# A minibinder on the helical face of a HEPN AbiU2-like domain

The surface this binder covers is mostly helix, with a short loop at one edge, and it mixes aromatic and aliphatic side chains with polar ones. It belongs to a HEPN AbiU2-like domain-containing protein from Sphingomonadaceae. The binder, 71 residues long, meets it with an N-terminal loop and its first and third helices.

Target sequence: MIELTPENIQHIRTNELPKRQSEMFHDVGYFITWYSVAELGITALLAVASGSRDLIKFDILCGGMDCRVKIERLRKCVNATSKIGKNLDARLKYMDEKARPIRNRLAHSSLTHAESGPQRYYASSIASLPWKELGMDNPAPSNPPITIMPEQLLGWGTWFNHFYMDLSQAFNLAIATGEFEIKNPTTKVPSANRANNPARVARAKRNKPSQKYQQ

Starting binder: MSKEILSPKLLSLFFVVNFQAQLAAETGDFEGALKIYEKFKERAETANLKELAEIGMESVKRQRRKKYGED

In silico complex, binder last:
């Protein structure tokens, strides 16, 4: 077990990582950090969509949902007929289809980098590791690692910088103008739905009586 | 890439600020809402973060004008 002294911590951070490994750590960290900020903004906007008056309580009850579920539910509340709503819906779809798979791959794979030439990152499962280099047979061959380009990770950071403006604008409009129309999910109360719909915060209905039929 | 790099901490905090200020405005406390944005704007390190606060403040001012009929 490595001893985590202040000197060892400083060594890990500043001096002795090979350049290519340091670049990989930076690019992954950059992507994950900005992805996580975007997801936090999505959670807060979903709280608005549910009519919550208490962001902390909403986060405790619903904030732990998979990002895919948050996006899916938020998109059902977005008024895609307006310019702002259409843009938000498209960006949520794009994030869900393109960024989320990258994030999931980074979180659940062994990451390595190219030893020479143009930089590339490889996300490996157990089956795609180089078992034969250690004289072992691989019982599940033909599962190659997935290649991730540094430009993909860095480019998403730029994309998220634009996305936070869309989230903020949607906040302002959801309350003030109804451009972010929240449909009334409980005009009829199916008994089976209440037990399995944690996104339905009990208070949501009281905050949005005027939004239910503006389509 | 001449755009300023946003602070993840301040941007994360802004989503909370925006929620609380817009909730205050919804309940009619427009001055409280504006003050929340003003405090964030004073701490904002970049023009982009200040712009976020200004957008929120303009939204609150529009809501106030709508409620009191002041145009």
């Amino acid at each position: 077990m490595i001893e985590l002294t202040p000197e060892n911590i400083q060594h890990i951070r500043t001096n002795e990582l090979p350049k290519r490994q340091s670049e990989m750590f930076h690019d992954v960290g950059y992507f994950i950090t900005w992805y996580s900020v975007a997801e936090l903004g999505i959670t807060a906007l979903l709280a608005v969509a549910s009519g919550s008056r208490d962001l902390i309580k909403f986060d405790i009850l619903c904030g732990g949902m998979d990002c895919r579920v948050k996006i899916e539910r938020l998109r059902k509340c977005v008024n895609a007929t307006s310019k702002i709503g259409k843009n938000l819906d498209a960006r949520l779809k794009y994030m869900d289809e393109k960024a989320r798979p990258i994030r999931n791959r980074l979180a659940h794979s062994s990451l390595t980098h190219a030893e020479s030439g143009p930089q590339r990152y490889y996300a490996s499962s157990i089956a795609s590791l180089p078992w034969k280099e250690l004289g072992m047979d691989n019982p599940a061959p033909s599962n190659p690692p997935i290649t991730i380009m540094p430009e993909q990770l860095l480019g998403w950071g730029t994309w998220f910088n634009h996305f936070y403006m869309d989230l903020s604008q949607a906040f302002n409009l959801a309350i003030a103008t109804g451009e972010f129309e929240i449909k009334n999910p409980t005009t009829k109360v199916p008994s089976a739905n209440r037990a399995n719909n944690p996104a339905r915060v009990a208070r949501a209905k009281r905050n949005k009586p005027s939004q239910k039929y503006q389509q | 890439m001449s755009k300023e790099i946003l602070s993840p901490k301040l941007l994360s905090l802004f989503f909370v600020v925006n929620f609380q200020a817009q909730l205050a405005a919804e309940t009619g406390d427009f001055e409280g809402a504006l003050k929340i944005y003003e405090k964030f704007k004073e701490r904002a390190e970049t023009a982009n973060l200040k712009e976020l606060a200004e957008i929120g403040m303009e939204s609150v001012k529009r809501q106030r004008r709508k409620k009191y009929g002041e145009d």

All structures and binding effects here are computed, and none is measured. Each variant carries mutations in the binder and is compared with the incumbent, the best design up to that point.

## The first helix and its leading loop

Binder Phe15, in the first helix, lies against target Leu40, Gly41 and Leu167. Is p.Phe15Met expected to increase affinity? No, a decrease is expected, and the starting design stays. The variant has no reliable docked position. In this setting, a flexible chain may fill the hydrophobic patch less well than a ring.

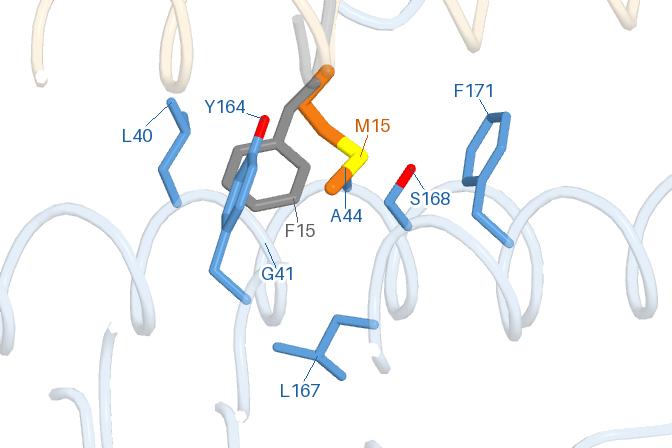
The p.Phe15Met site near target Leu40, Gly41 and Leu167, with the old side chain gray, the new one orange and target residues blue. In every panel, a dashed line is a polar contact in that particular model; the text follows the consensus of the predictions, so the two can differ.

In the binder's loop, Lys3 has no lasting contact and Leu6 rests on target Trp34 and Tyr164, while Thr27 in the first helix grazes target Arg53. Is p.Lys3Arg + p.Leu6Val + p.Thr27Asp predicted to be enhancing, neutral or detrimental? Enhancing, and this variant becomes the incumbent. Arg3 meets target His162, Val6 only brushes Trp34 and Asn161, and Asp27 forms a salt bridge with Arg53. Binder Gln22 loses its hydrogen bond to target Asn172. The charge pairing plausibly helps, but no mutation can be credited separately.

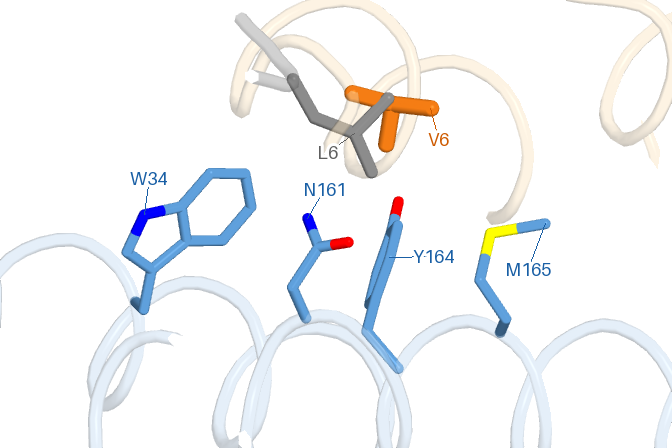
The p.Leu6Val site with target Trp34, Asn161, Tyr164 and Met165.

Binder Arg3 now leans on target His162. Is predicted binding better after p.Arg3Gln? Not better, but about the same, so arginine stays. Glutamine scarcely reaches the histidine, which suggests that this contact contributes little here.

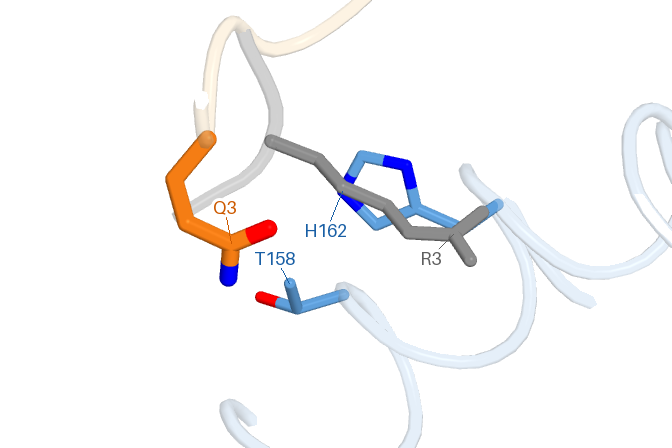
The p.Arg3Gln site by target Thr158 and His162, with the old binder laid onto the new pose.

Binder Phe15 covers target Leu40, Gly41 and Leu167, and Leu23, farther along the helix, lies against target Arg53. Should we expect higher affinity from p.Phe15Gln + p.Leu23Val? No, we should expect lower, and the incumbent stands. No dependable pose emerges. A polar amide in a hydrophobic patch is the likely cost, though the valine may share the blame.

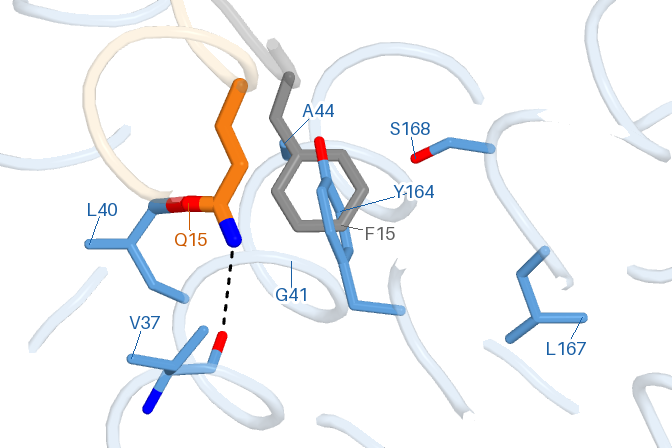
The p.Phe15Gln site among target Leu40, Gly41, Tyr164 and Leu167.

Binder Val6 just brushes target Trp34 and Asn161, and Leu23 still rests on Arg53. How does the model class p.Val6Asp + p.Leu23Phe: enhancing, neutral or detrimental? Neutral, and neither mutation is kept. Asp6 stays marginal, while Phe23 reaches target Ile175 as well as Arg53. The binder shifts, bringing its Gln22 against target Phe171 and Asn172 but taking its Phe19 off Ala47. These gains and losses may simply cancel.

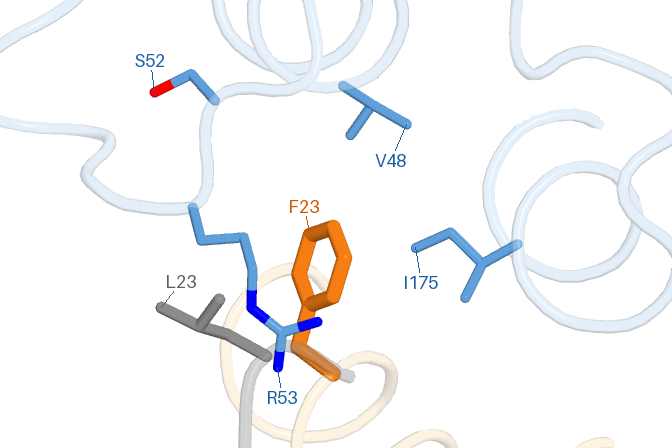
The p.Leu23Phe site with target Val48, Ser52, Arg53 and Ile175.

Binder Phe14 grazes target Ser168, and Arg62, in the third helix, has no regular partner on the target. Is modelled binding better after p.Phe14Leu + p.Arg62Val? Better, yes, and both mutations are carried forward. The pose moves, yet Leu14 still only grazes Ser168 and Val62 makes no consistent contact. The contacts do not explain this gain.

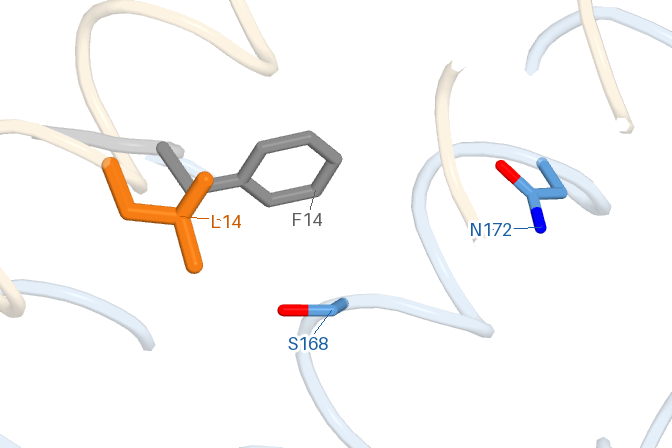
The p.Phe14Leu site beside target Ser168 and Asn172.

## Around target Val48, Trp34 and Phe171

Binder Phe19, midway along the first helix, touches target Ala47, Val48 and the stretch from Ser52 to Leu55. Is p.Phe19Leu expected to raise affinity? No, a large decrease is expected, so phenylalanine remains. The binder no longer docks convincingly. Leucine is hydrophobic too, so the site probably needs the size and flat shape of the ring.

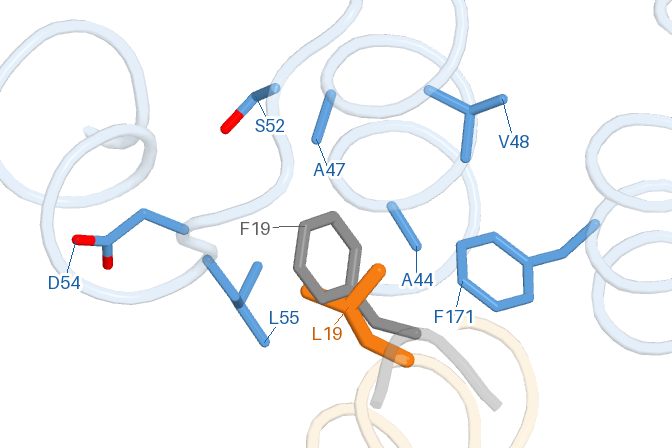
The p.Phe19Leu site among target Ala47, Val48, Leu55 and Phe171.

Take the same Phe19 together with binder Gly56, which passes close to target Asn172 from the third helix. Is the predicted effect of p.Phe19Val + p.Gly56His enhancing, neutral or detrimental? Strongly detrimental, and the variant is dropped. Again there is no trustworthy pose. Valine is smaller even than leucine and could account for the loss, although histidine may also crowd a spot where glycine had no side chain.

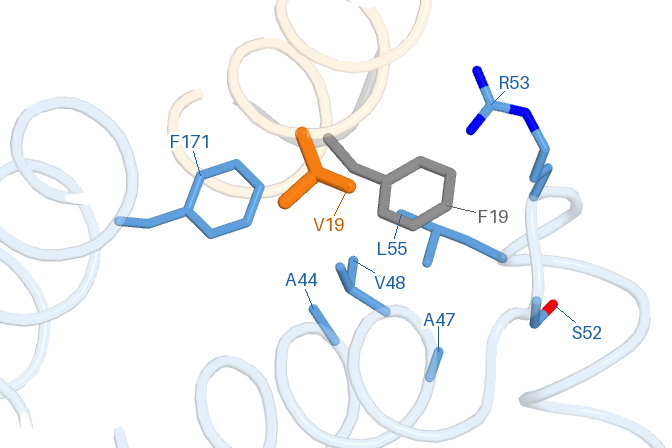
The p.Phe19Val site with target Ala47, Val48, Arg53 and Leu55.

Binder Ile5, in the loop, nestles against target Trp34, Thr158 and Asn161. Is computed binding better after p.Ile5Thr? It is essentially unchanged, and isoleucine stays. Threonine holds no lasting contact and the binder shifts, so this packing appears to be dispensable.

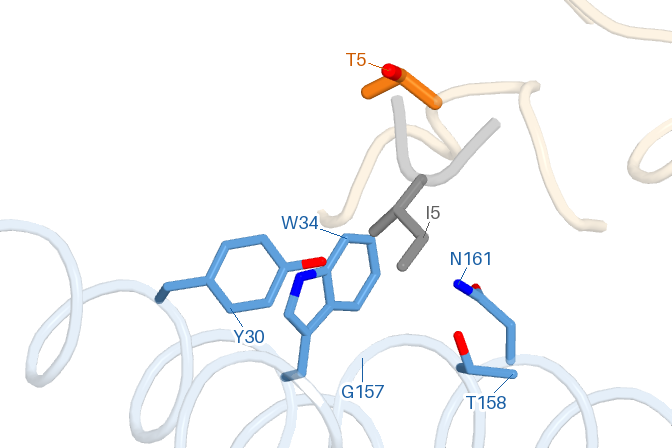
The p.Ile5Thr site near target Trp34, Thr158 and Asn161.

In the first helix, binder Asn18 lies on target Phe171 and Gln22 on Ile175. Is an affinity gain expected from p.Asn18Val + p.Gln22Met? No, a loss is expected, and both amides stay. Val18 touches target Phe171 and Asn172, and Met22 spreads over Val48, Phe171 and Ile175. Binder Leu11 and Phe15 pick up target Met165 and Leu45, respectively, while Phe19 leaves Asp54. Wider packing does not pay here, perhaps because the polar groups around Asn172 prefer neighbours that can hydrogen-bond.

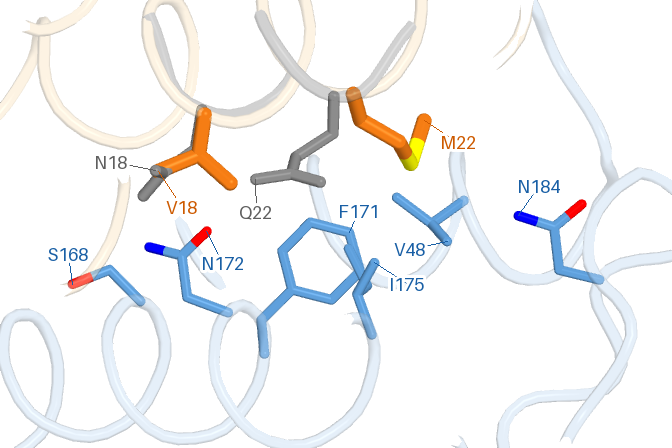
The p.Asn18Val + p.Gln22Met sites by target Val48, Phe171, Asn172 and Ile175, with the old binder laid onto the new pose.

Binder Asn18 still rests on target Phe171, while Glu58 in the third helix has no stable target contact. Would the model call p.Asn18His + p.Glu58Ala enhancing, neutral or detrimental? Detrimental, by a wide margin, so the incumbent holds. His18 keeps Phe171 and hydrogen-bonds to target Ser168, and Ala58 stays clear of the target. However, binder Phe19 loses target Asp54 and Ser59 loses Asn172. The bulkier ring may disturb the fit, or losing glutamate may affect the binder's own fold.

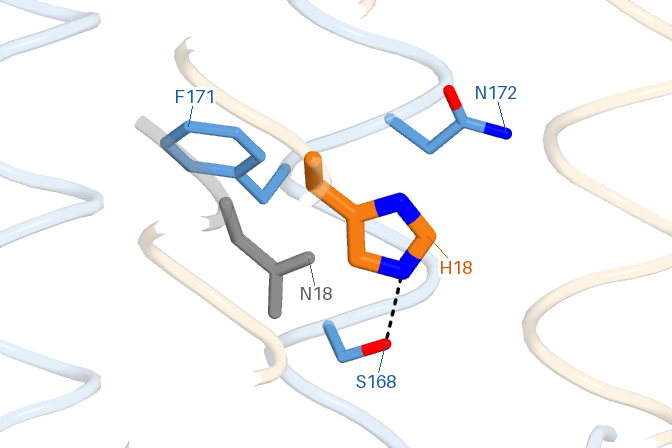
The p.Asn18His site with target Ser168, Phe171 and Asn172.

## Between target Tyr164 and Arg53

Binder Arg3 touches target His162, and Leu11, early in the first helix, sits on target Tyr164. Is predicted binding better after p.Arg3Lys + p.Leu11Ser? No, it is much the same, and neither is adopted. Lys3 loses the histidine, while Ser11 touches target Trp34 and hydrogen-bonds to Tyr164. In the shifted pose, binder Phe19 trades target Asp54 for Phe171, and binder Lys66 hydrogen-bonds to the backbone of target Thr177. The new polar contacts may offset the smaller hydrophobic surface.

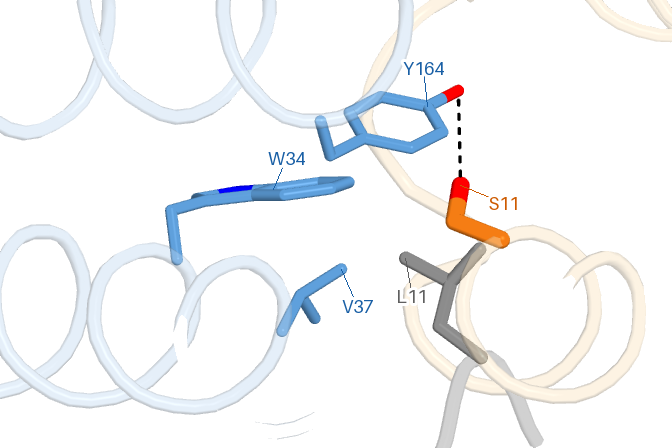
The p.Leu11Ser site with target Trp34, Val37 and Tyr164.

Binder Phe15 now spans target Leu40, Gly41, Ala44, Tyr164 and Leu167. Is p.Phe15Leu expected to strengthen binding? No, weakening is expected, and the ring stays. Leucine keeps Leu40, Ala44 and Tyr164, with a backbone hydrogen bond to the last, but loses Gly41 and Leu167. It seems too short to fill the space that the target's glycine leaves open.

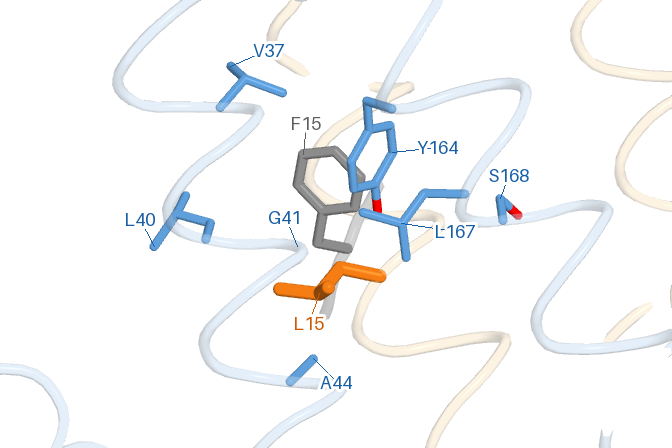
The p.Phe15Leu site among target Leu40, Gly41, Ala44, Tyr164 and Leu167.

Along the first helix, binder Ser12 skims target Val37 and Leu40, Ala21 has no firm contact, and Glu26 skims target Arg53. Is p.Ser12Leu + p.Ala21Glu + p.Glu26Ser enhancing, neutral or detrimental in the prediction? Severely detrimental, and all are discarded. The model finds no convincing pose. Removing a negative charge near Arg53 could matter, but the cause cannot be pinned on any one mutation.

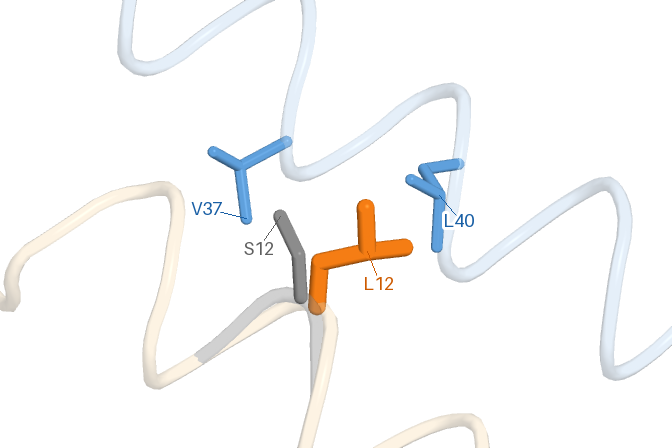
The p.Ser12Leu site by target Val37 and Leu40, with the variant laid onto the earlier design's pose.

Binder Leu23 lies against target Arg53. Is modelled binding better after p.Leu23Ala? Much better, yes, and this variant is the new incumbent. Alanine still touches Arg53, and the binder settles differently. Its Arg3 forms a salt bridge with target Asp166, its Gln22 reaches Val48 and its Leu49 reaches Met165, although Leu11 leaves Tyr164. A small, helix-favoring side chain probably allows a fit that leucine and phenylalanine obstruct.

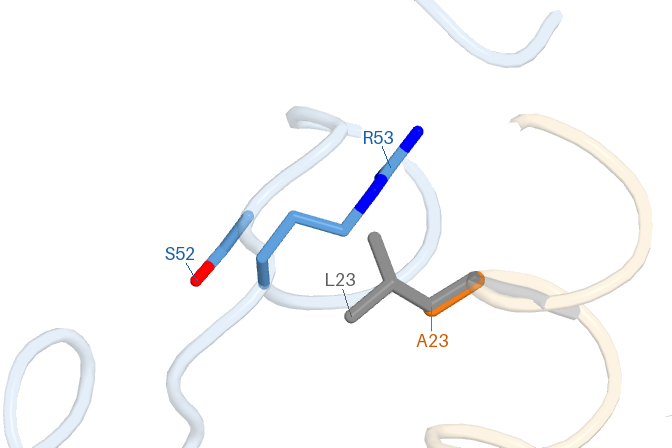
The p.Leu23Ala site by target Ser52 and Arg53, with the old binder laid onto the new pose.

In this pose, binder Glu4 in the loop makes a backbone hydrogen bond with target His162, and Phe15 covers target Leu40, Gly41, Ala44 and Tyr164. Is p.Glu4Gln + p.Phe15Trp expected to increase affinity? No, a decrease is expected, and the incumbent survives. Gln4 only brushes His162. Trp15 leaves Leu40, extends to target Leu45, Leu167, Ser168 and Phe171, and makes a backbone hydrogen bond to Tyr164. Binder Leu11 moves from target Val37 to Trp34 and Tyr164, while binder Asn18 loses Phe171 and its hydrogen bond to Tyr164. The larger ring may displace its neighbours, though the lost loop bond could also count.

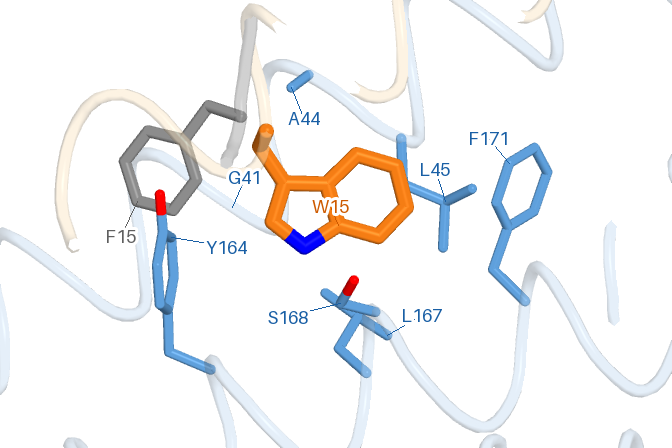
The p.Phe15Trp site among target Gly41, Ala44, Leu45, Tyr164 and Phe171.

Binder Phe15 occupies that same patch, and Glu58 still has no settled target contact. Which is the prediction for p.Phe15Asp + p.Glu58Asp: enhancing, neutral or detrimental? Heavily detrimental, and neither is kept. No reliable complex forms in the model. Burying a carboxylate against target Leu40 and Ala44 is the likely penalty, and aspartate may also weaken the third helix.

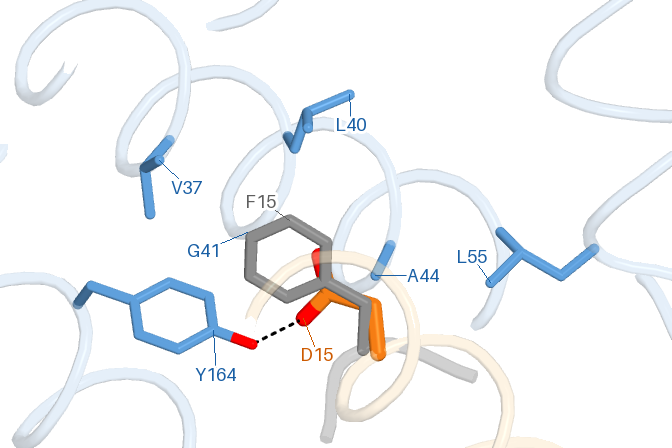
The p.Phe15Asp site with target Leu40, Gly41, Ala44 and Tyr164.

Binder Ser12 now makes no consistent contact, and a turn away Phe15 lies on target Leu40, Gly41, Ala44 and Tyr164. Is predicted binding better after p.Ser12Phe + p.Phe15Met? Better, yes, and this variant takes over. Phe12 covers target Val37 and Leu40, while Met15 keeps the contacts of the ring it replaces. Methionine alone fared worse in the starting design, so its fit may depend on the neighbouring Phe12 or on the mutations adopted since.

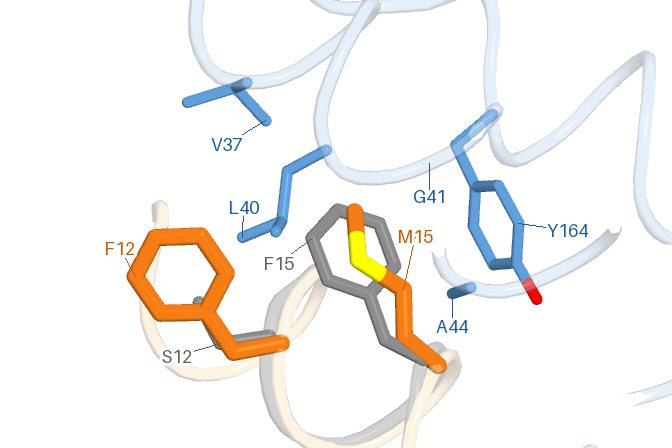
The p.Ser12Phe + p.Phe15Met sites with target Val37, Leu40, Gly41, Ala44 and Tyr164.

## The whole interface

That last variant is the best design overall, with a confidently modelled interface and far better predicted binding than the start. It carries p.Lys3Arg + p.Leu6Val + p.Ser12Phe + p.Phe14Leu + p.Phe15Met + p.Leu23Ala + p.Thr27Asp + p.Arg62Val.

Final binder: MSREIVSPKLLFLLMVVNFQAQAAAEDGDFEGALKIYEKFKERAETANLKELAEIGMESVKVQRRKKYGED

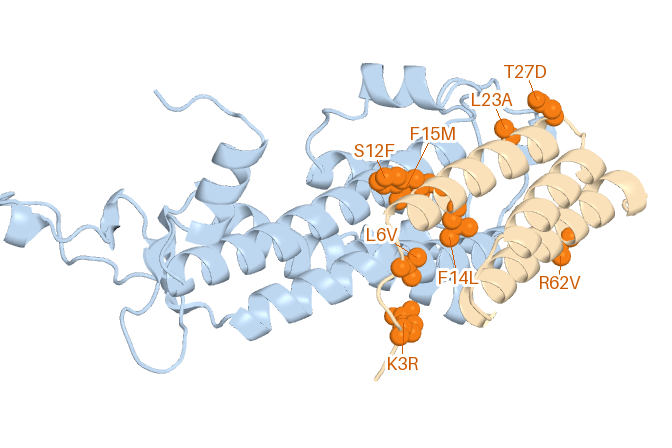
The whole final complex, with the target pale blue, the binder pale orange and side chains that differ from the start as orange spheres.

## What this target wants

The predictions favor a helix anchored at binder positions 15 and 19. Position 19 wants phenylalanine against target Ala47, Val48 and the Ser52 to Leu55 stretch. Position 15 wants a substantial hydrophobic side chain over target Leu40, Gly41 and Ala44: phenylalanine, or methionine in the final setting with Phe12 beside it.

Next to target Arg53, they favor alanine at binder position 23, the only gain traced to a single mutation, and they are consistent with acidic residues at 26 and 27. They also favor keeping the amides of binder Asn18 and Gln22, which both hydrogen-bond to target Asn172 in the final model. The third helix adds packing on target Met165, Gln169, Leu173, Ile175 and Ala176, and the N-terminal loop appears fairly tolerant.

The predictions argue against smaller aliphatic residues at 19, bulk at 23 and leucine at 15. Variants with a polar, charged or oversized residue at 15 also fare worse, though each carries another mutation. Above all, they favor fit over sheer contact, since a side chain can touch more of this target and still leave a design with weaker predicted binding.